# Side-chain swaps in a minibinder against a bacterial response regulator receiver protein

The target was a bacterial response regulator receiver protein.

Target sequence: MFVVDDDPSVLRSLGRMFQVWGYEVECFAQPRKMLEREPWRGPGCVVMDLRMPDLNGLELQQELRRAGWTQPIVFISAHGDTLTVTQAMKAGAMDFLPKPFSTEELLTAVERALARDSLAGP

Starting binder sequence: SPEERLRARKRKKLIDTSSAALEVAGKAAVDAMRAAGMSSKDVNKTYYDMLNSWEKGILAALKKVDDGVDALFN

A model of the two together, with the target as the first chain:
């Protein structure tokens, strides 16, 4: 699992939430730090914020795909980001979750994304 | 293995019980903060800070489950 969010409260909470659920997780407070990582080749999911100061979620999605990342992306957004959410879904995002989202909502979105990724394999 | 099955069962029970309580308490807290007129930004920050604290407790409890299971199979 990979999480990108510049809000430290959200980033820490999501990282620990995935640990509770038994996922190995890498957390990035800065989107450019995730771009420095070698692309993950295995099954997984990327959960990222749409609005970040240096490189927004739509830009990060494009750069990750260009770098060779193939994993499904679930966006998280502040309430009221309807236009940006529409753009993200048109760009091929798997799902989006408005903040504040419940732990059940996050797990459901991630499980759906992981199931889609395993089916998209061979 | 019997050890892995016991560990998974105990971990799942702890997570399910704690998550059910969190969902109820979390919804109530968000509703109360909104009713008090808190901004969406402040509600979100407070909510995720509360989740972070709760998650620390659950991770500590899961470690205790793991240690207990390990002791049974030593």
């Amino acid at each position: 699992m990979f999480v990108v969010d510049d809000d430290p409260s959200v980033l820490r909470s999501l990282g620990r939430m995935f640990q509770v659920w038994g996922y190995e997780v890498e957390c990035f407070a800065q989107p450019r730090k995730m771009l420095e990582r070698e692309p993950w080749r295995g099954p997984g999911c990327v959960v990222m914020d749409l609005r970040m100061p240096d490189l927004n979620g739509l830009e990060l999605q494009q750069e990750l795909r260009r770098a060779g990342w193939t994993q499904p992306i679930v966006f998280i957004s502040a309430h009221g980001d309807t236009l940006t959410v529409t753009q993200a879904m048109k760009a091929g995002a798997m799902d989006f979750l408005p903040k504040p989202f419940s732990t059940e909502e996050l797990l459901t979105a991630v499980e759906r994304a992981l199931a889609r990724d395993s089916l998209a394999g061979p | 293995s019997p050890e892995e099955r016991l560990r998974a069962r105990k971990r799942k029970k702890l997570i399910d019980t704690s998550s059910a309580a969190l969902e109820v308490a979390g919804k109530a807290a968000v509703d109360a903060m909104r009713a008090a007129g808190m901004s969406s930004k402040d509600v979100n920050k407070t909510y995720y800070d509360m989740l972070n604290s709760w998650e620390k407790g659950i991770l500590a409890a899961l470690k205790k489950v793991d240690d207990g299971v390990d002791a049974l199979f030593n």

All structures and binding outcomes described here were predicted by computation, and none was measured.

(1) Carrying R34->I, the binder was predicted to bind more weakly than the starting design, which remained the reference, meaning the best design so far. R34, on binder helix 1, had only grazed target P100, yet the isoleucine mutant could not be placed reliably on the target. So marginal a contact did not explain the loss.

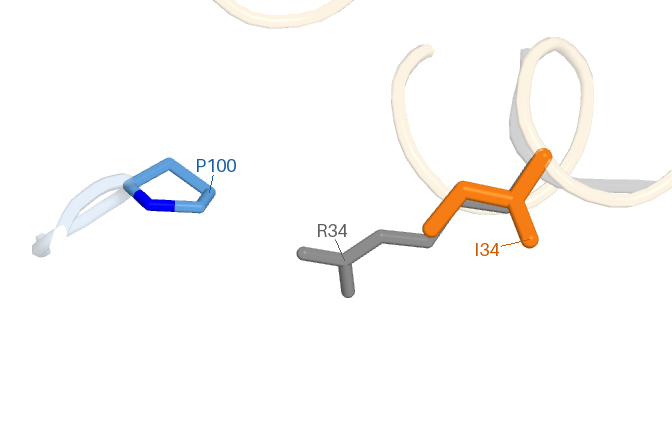
R34->I near target P100, with the old side chain in gray, the new one in orange and the target in blue. Only one of the repeated predictions is pictured each time, with dashes for its possible hydrogen bonds; only those that persist from model to model count as bonds in the text.

(2) When E23->D + W54->F was introduced, predicted binding improved greatly, and this mutant became the reference. On helix 1, E23 had only brushed target S102 and E104. The shorter D23 lay against target S102 and T103 and hydrogen-bonded to T103 and the backbone of T103 and E104, despite the nearby negative charge of E104. On helix 2, neither ring at position 54 made steady contact, and L51 lost target T103. The new hydrogen bonds plausibly helped, but the swaps were not tested separately.

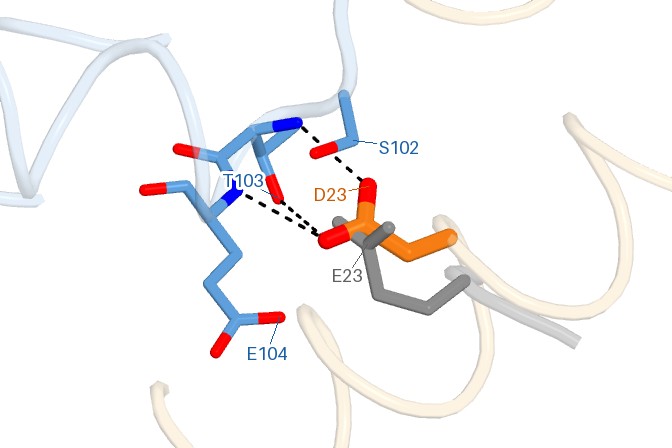
E23->D beside target S102, T103 and E104.

(3) For D23->L + L59->W, the computed verdict was strongly unfavorable, and no dependable binding geometry emerged. A leucine side chain could not supply the hydrogen bonds of D23, and tryptophan may have been too bulky where L59 had rested on target R16, Q19 and V20. Either swap could have been responsible.

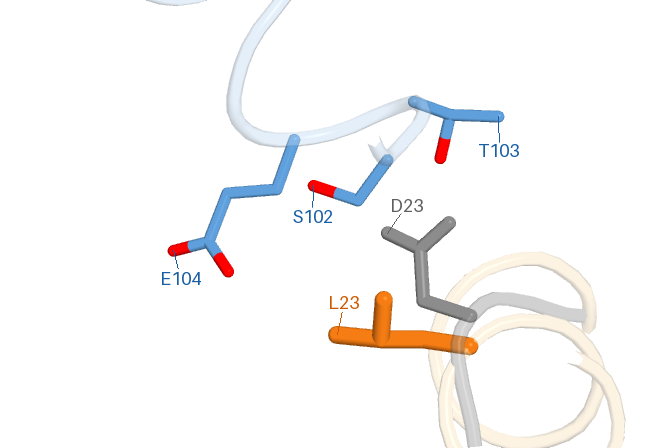
D23->L with target S102, T103 and E104, the mutant superimposed on the reference pose.

(4) Carrying V30->M + E55->L, the binder formed a far weaker modelled interaction than the reference. Position 30 on helix 1 still met target P100. L55 stayed against target S13, R16 and M17 but lacked the glutamate's hydrogen bond to S13. Binder L51 gained target S13 and M17, while binder N44, Y47 and Y48 lost target K99, F101 and S13, respectively, suggesting that helix 2 had shifted.

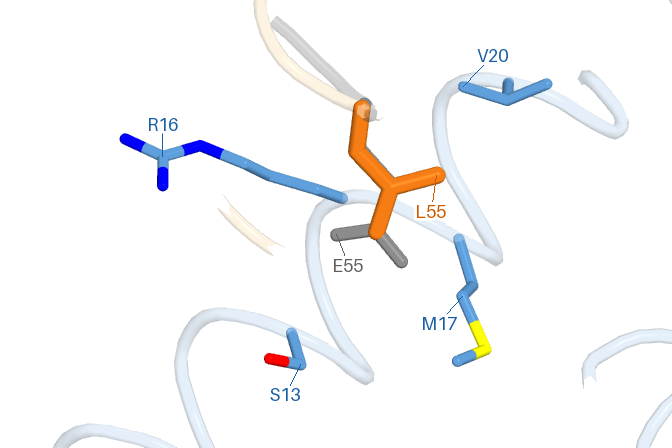
E55->L among target S13, R16, M17 and V20.

(5) When L59->R was introduced, predicted binding was greatly weakened, and the complex could not be modelled with confidence. The leucine had covered target R16, Q19 and V20. Arginine probably suited this patch poorly because it brought a positive charge close to both R16 and the nonpolar V20.

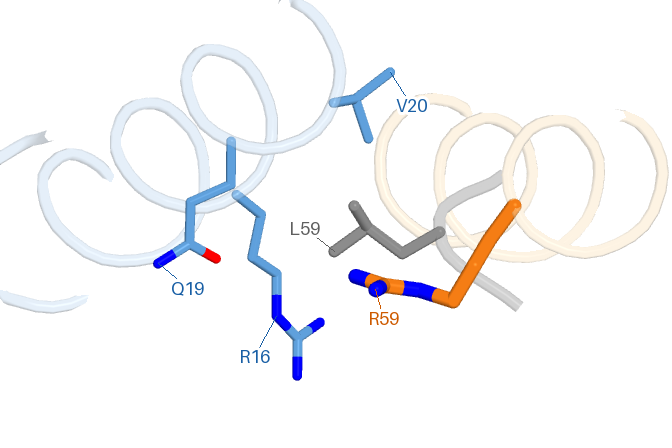
L59->R facing target R16, Q19 and V20.

(6) The prediction for D49->Y + E55->N was strongly unfavorable, leaving the binder's placement uncertain. In the reference, binder D49 and E55 had hydrogen-bonded to target S9 and S13, respectively. The swaps may have disturbed these bonds, and they removed two negative charges facing an arginine-bearing target helix, but their effects could not be separated.

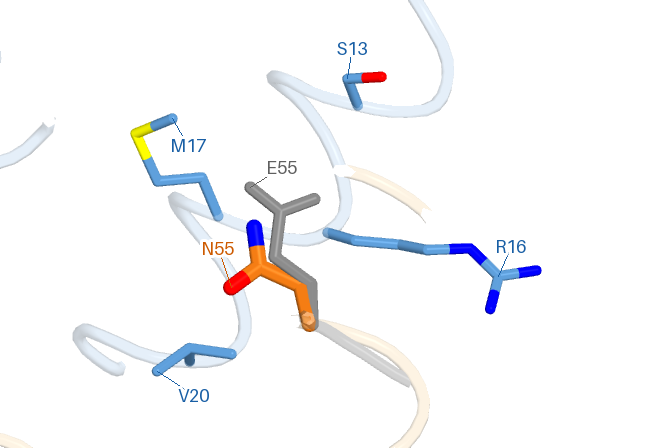
E55->N with target S13, R16, M17 and V20.

(7) Carrying E55->A, the binder was predicted to bind more strongly, and this mutant became the reference. Alanine gave up the hydrogen bond to target S13 but still touched R16 and M17, while binder L51 gained contact with target S13 and M17. The hydrogen bond was therefore dispensable, and a small side chain may have let helix 2 settle more snugly against the target.

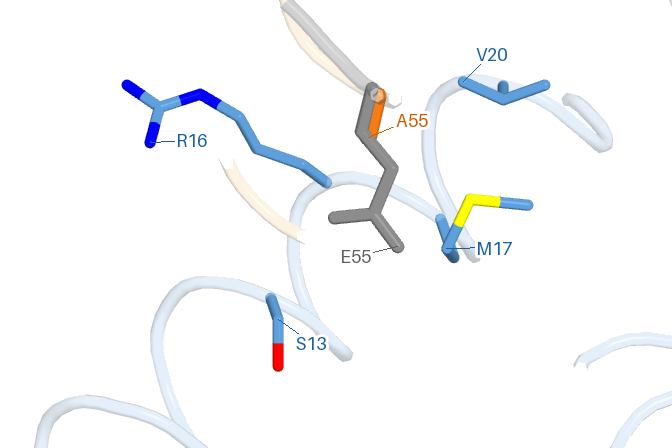
E55->A opposite target S13, R16, M17 and V20.

(8) When L22->F + N52->D was introduced, computed binding improved, and both swaps passed into the reference. N52 had hydrogen-bonded to target R16, whereas D52 formed salt bridges with both R12 and R16 and kept its packing against R12 and S13. F22, on helix 1, met target T103 as leucine had, and binder F54 now reached target M17. Charge pairing was a likely contributor, although the phenylalanine may also have helped.

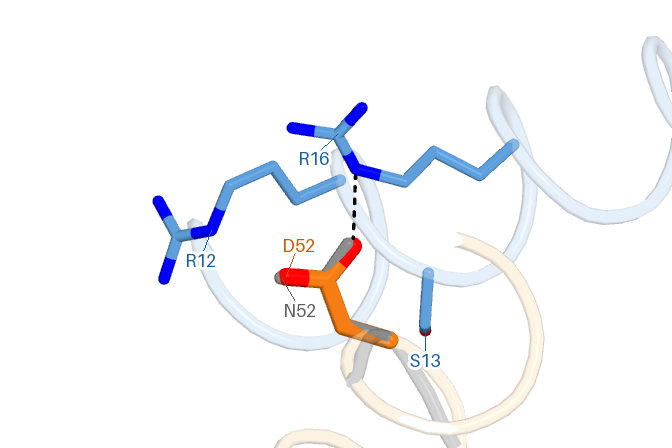
N52->D beside target R12, S13 and R16.

(9) For Y48->Q + L51->F, the predicted verdict was unfavorable. Y48 had spanned target S9 and V10 and the loop residues K99, P100 and F101, hydrogen-bonding to the F101 backbone. Glutamine kept S9 and V10 and bonded to S13 but let go of the loop. F51 added target F101 and T103 to the leucine's contacts, which apparently did not make up for the missing tyrosine ring and may have carried its own cost.

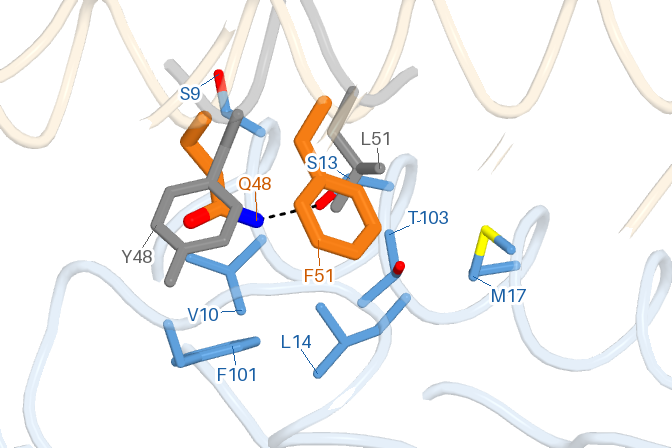
Y48->Q + L51->F amid target S9, V10, S13, M17, F101 and T103.

(10) Carrying D49->E, the binder roughly matched the reference in predicted strength, and the swap was not retained. The longer glutamate kept the charge but only skimmed target S9, to which aspartate had hydrogen-bonded. That bond thus appeared to contribute little.

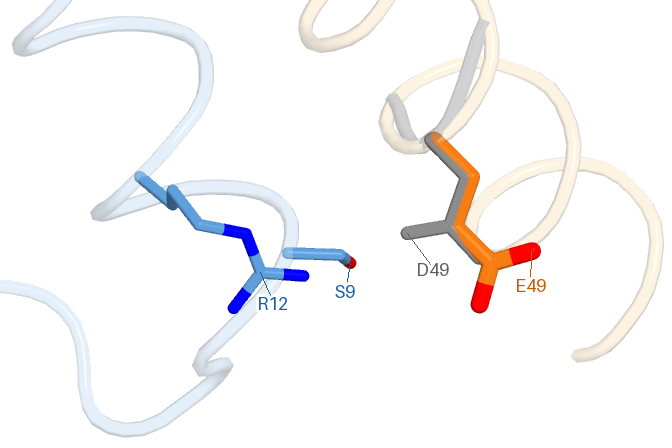
D49->E near target S9 and R12.

(11) When Y47->A + L51->A was introduced, modelled binding fell sharply. Y47 had lain against target P100 and F101 and hydrogen-bonded to the F101 backbone, whereas A47 made no lasting contact. A51 scarcely reached the leucine's partners, target S13 and M17. Binder Y48 also lost target P100 and its bond to F101, and binder L62 lost target V20, so trimming both side chains seemed to loosen the wider interface.

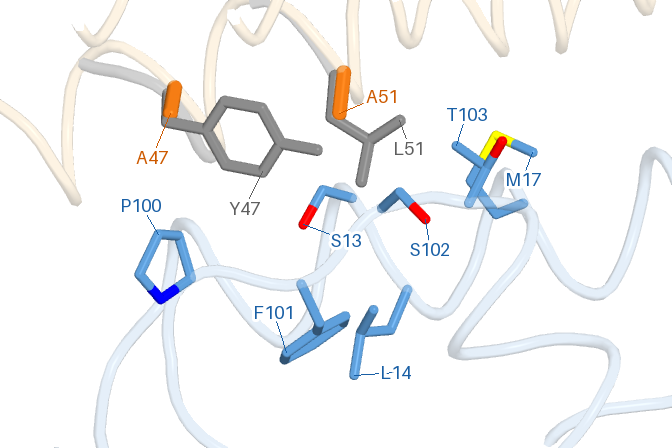
Y47->A + L51->A with target S13, M17, P100 and F101.

(12) The computed verdict on D52->E + A55->L was strongly unfavorable. E52 preserved the salt bridges to target R12 and R16, and L55 added target V20 to the alanine's contacts. However, binder F54 lost target M17 and binder L62 lost V20. One reading was that leucine propped the helices apart, though this pair alone could not establish it.

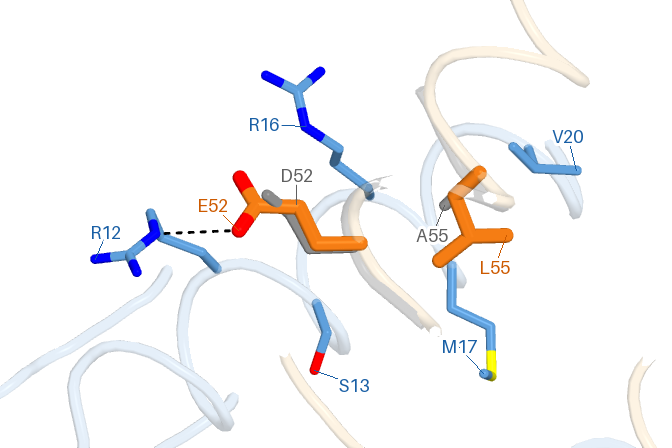
D52->E + A55->L against target R12, S13, R16, M17 and V20.

(13) Carrying Y48->F + I58->M, the binder had about the same predicted affinity as the reference, and neither swap was kept. F48 lost the hydrogen bond to target F101 but retained the tyrosine's packing and added target L14. M58 met target V20 as isoleucine had. The ring at position 48 therefore seemed more important than its hydroxyl.

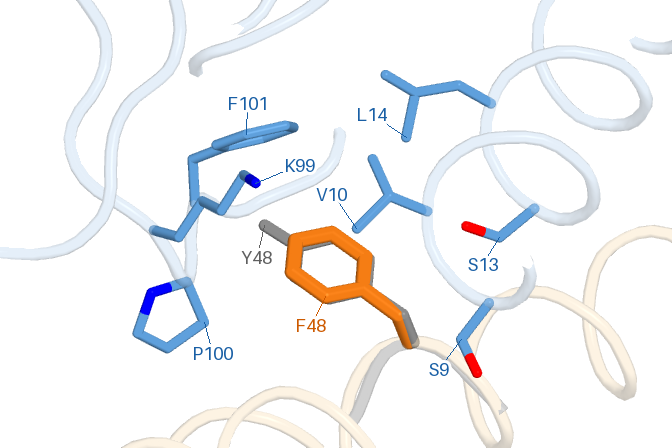
Y48->F among target S9, V10, L14, K99, P100 and F101.

(14) When D52->E was introduced alone, predicted binding was essentially unchanged, and the reference kept D52. Glutamate held the salt bridge to target R12 but not R16, while binder L59 and L62 lost target R16 and V20, respectively. Tolerance of either acid pointed to A55->L as the main liability in mutant 12.

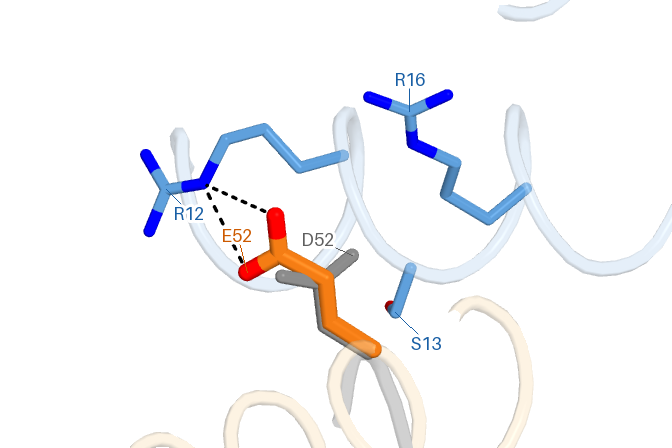
D52->E beside target R12, S13 and R16.

(15) For Y48->R + D52->W, the prediction was strongly unfavorable, and no reliable bound arrangement was found. The swaps removed both the ring that had bridged target V10 and the K99 to F101 loop and the acid that had paired with target R12 and R16. Added positive charge and bulk near these basic residues may have compounded the loss.

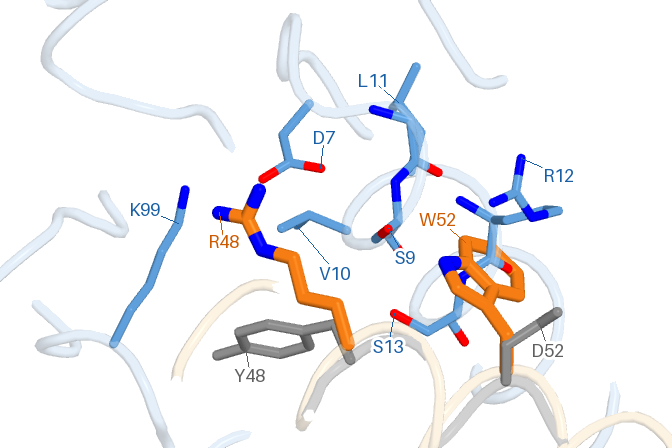
Y48->R + D52->W near target S9, V10, R12, S13 and K99, the mutant superimposed on the reference pose.

(16) Carrying A55->I, the binder formed a far weaker predicted interaction than the reference. Isoleucine touched target S13 as well as R16 and M17, but binder L51 and F54 both lost M17, and binder F22 lost target T103. In line with the leucine mutants, nonpolar bulk at position 55 appeared to disrupt the packing of other residues.

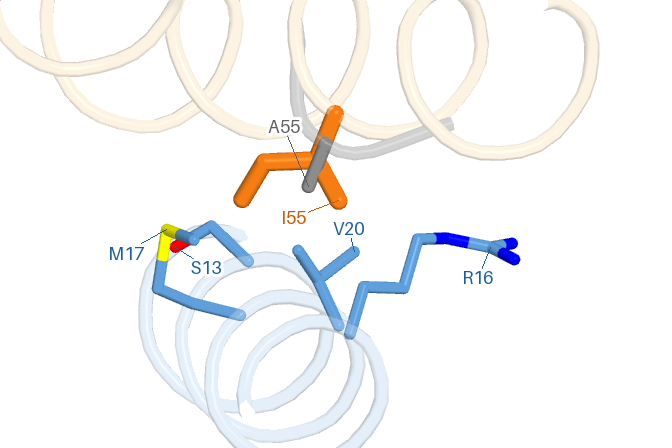
A55->I facing target S13, R16, M17 and V20.

(17) When K45->Q was introduced, computed binding stayed about the same, and the swap was not adopted. Both side chains at this helix 2 position made only glancing contact with target S9, consistent with a peripheral role. Binder F22 lost target T103 without evident cost.

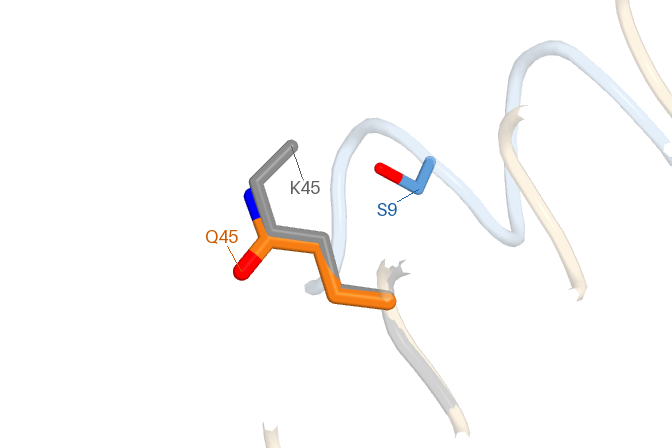
K45->Q near target S9.

The best design overall was mutant 8, which carried L22->F + E23->D + N52->D + W54->F + E55->A. It was predicted to bind far better than the starting design, and its interface was modelled with confidence.

Final binder sequence: SPEERLRARKRKKLIDTSSAAFDVAGKAAVDAMRAAGMSSKDVNKTYYDMLDSFAKGILAALKKVDDGVDALFN

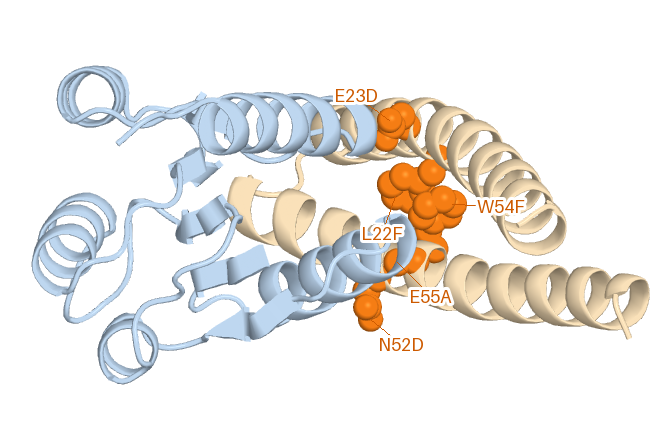
The final complex, with the target in pale blue, the binder in pale orange and the side chains that differ from the start as orange spheres.

Taken together, the predictions favored a binder whose helix 2 carried most of the interface. This meant aromatic rings at positions 47 and 48 against the target's K99 to F101 loop, leucine at 51 against target S13 and M17, and an acid of either length at 52 facing target R12 and R16. Alanine did best at 55, and nonpolar side chains at 15, 58, 59 and 62 surrounded target V20. On helix 1, aspartate at 23 hydrogen-bonded to the backbone of target T103 and E104, although its benefit, like those of binder F22, D52 and F54, was seen only in a paired swap. Binder positions 45 and 49 tolerated mild changes.

The predictions disfavored leucine or isoleucine at binder position 55, arginine at 59 and, for reasons the contacts left unclear, isoleucine at 34. They also went against paired swaps that removed the ring at 47 or 48 or the acid at 23 or 52.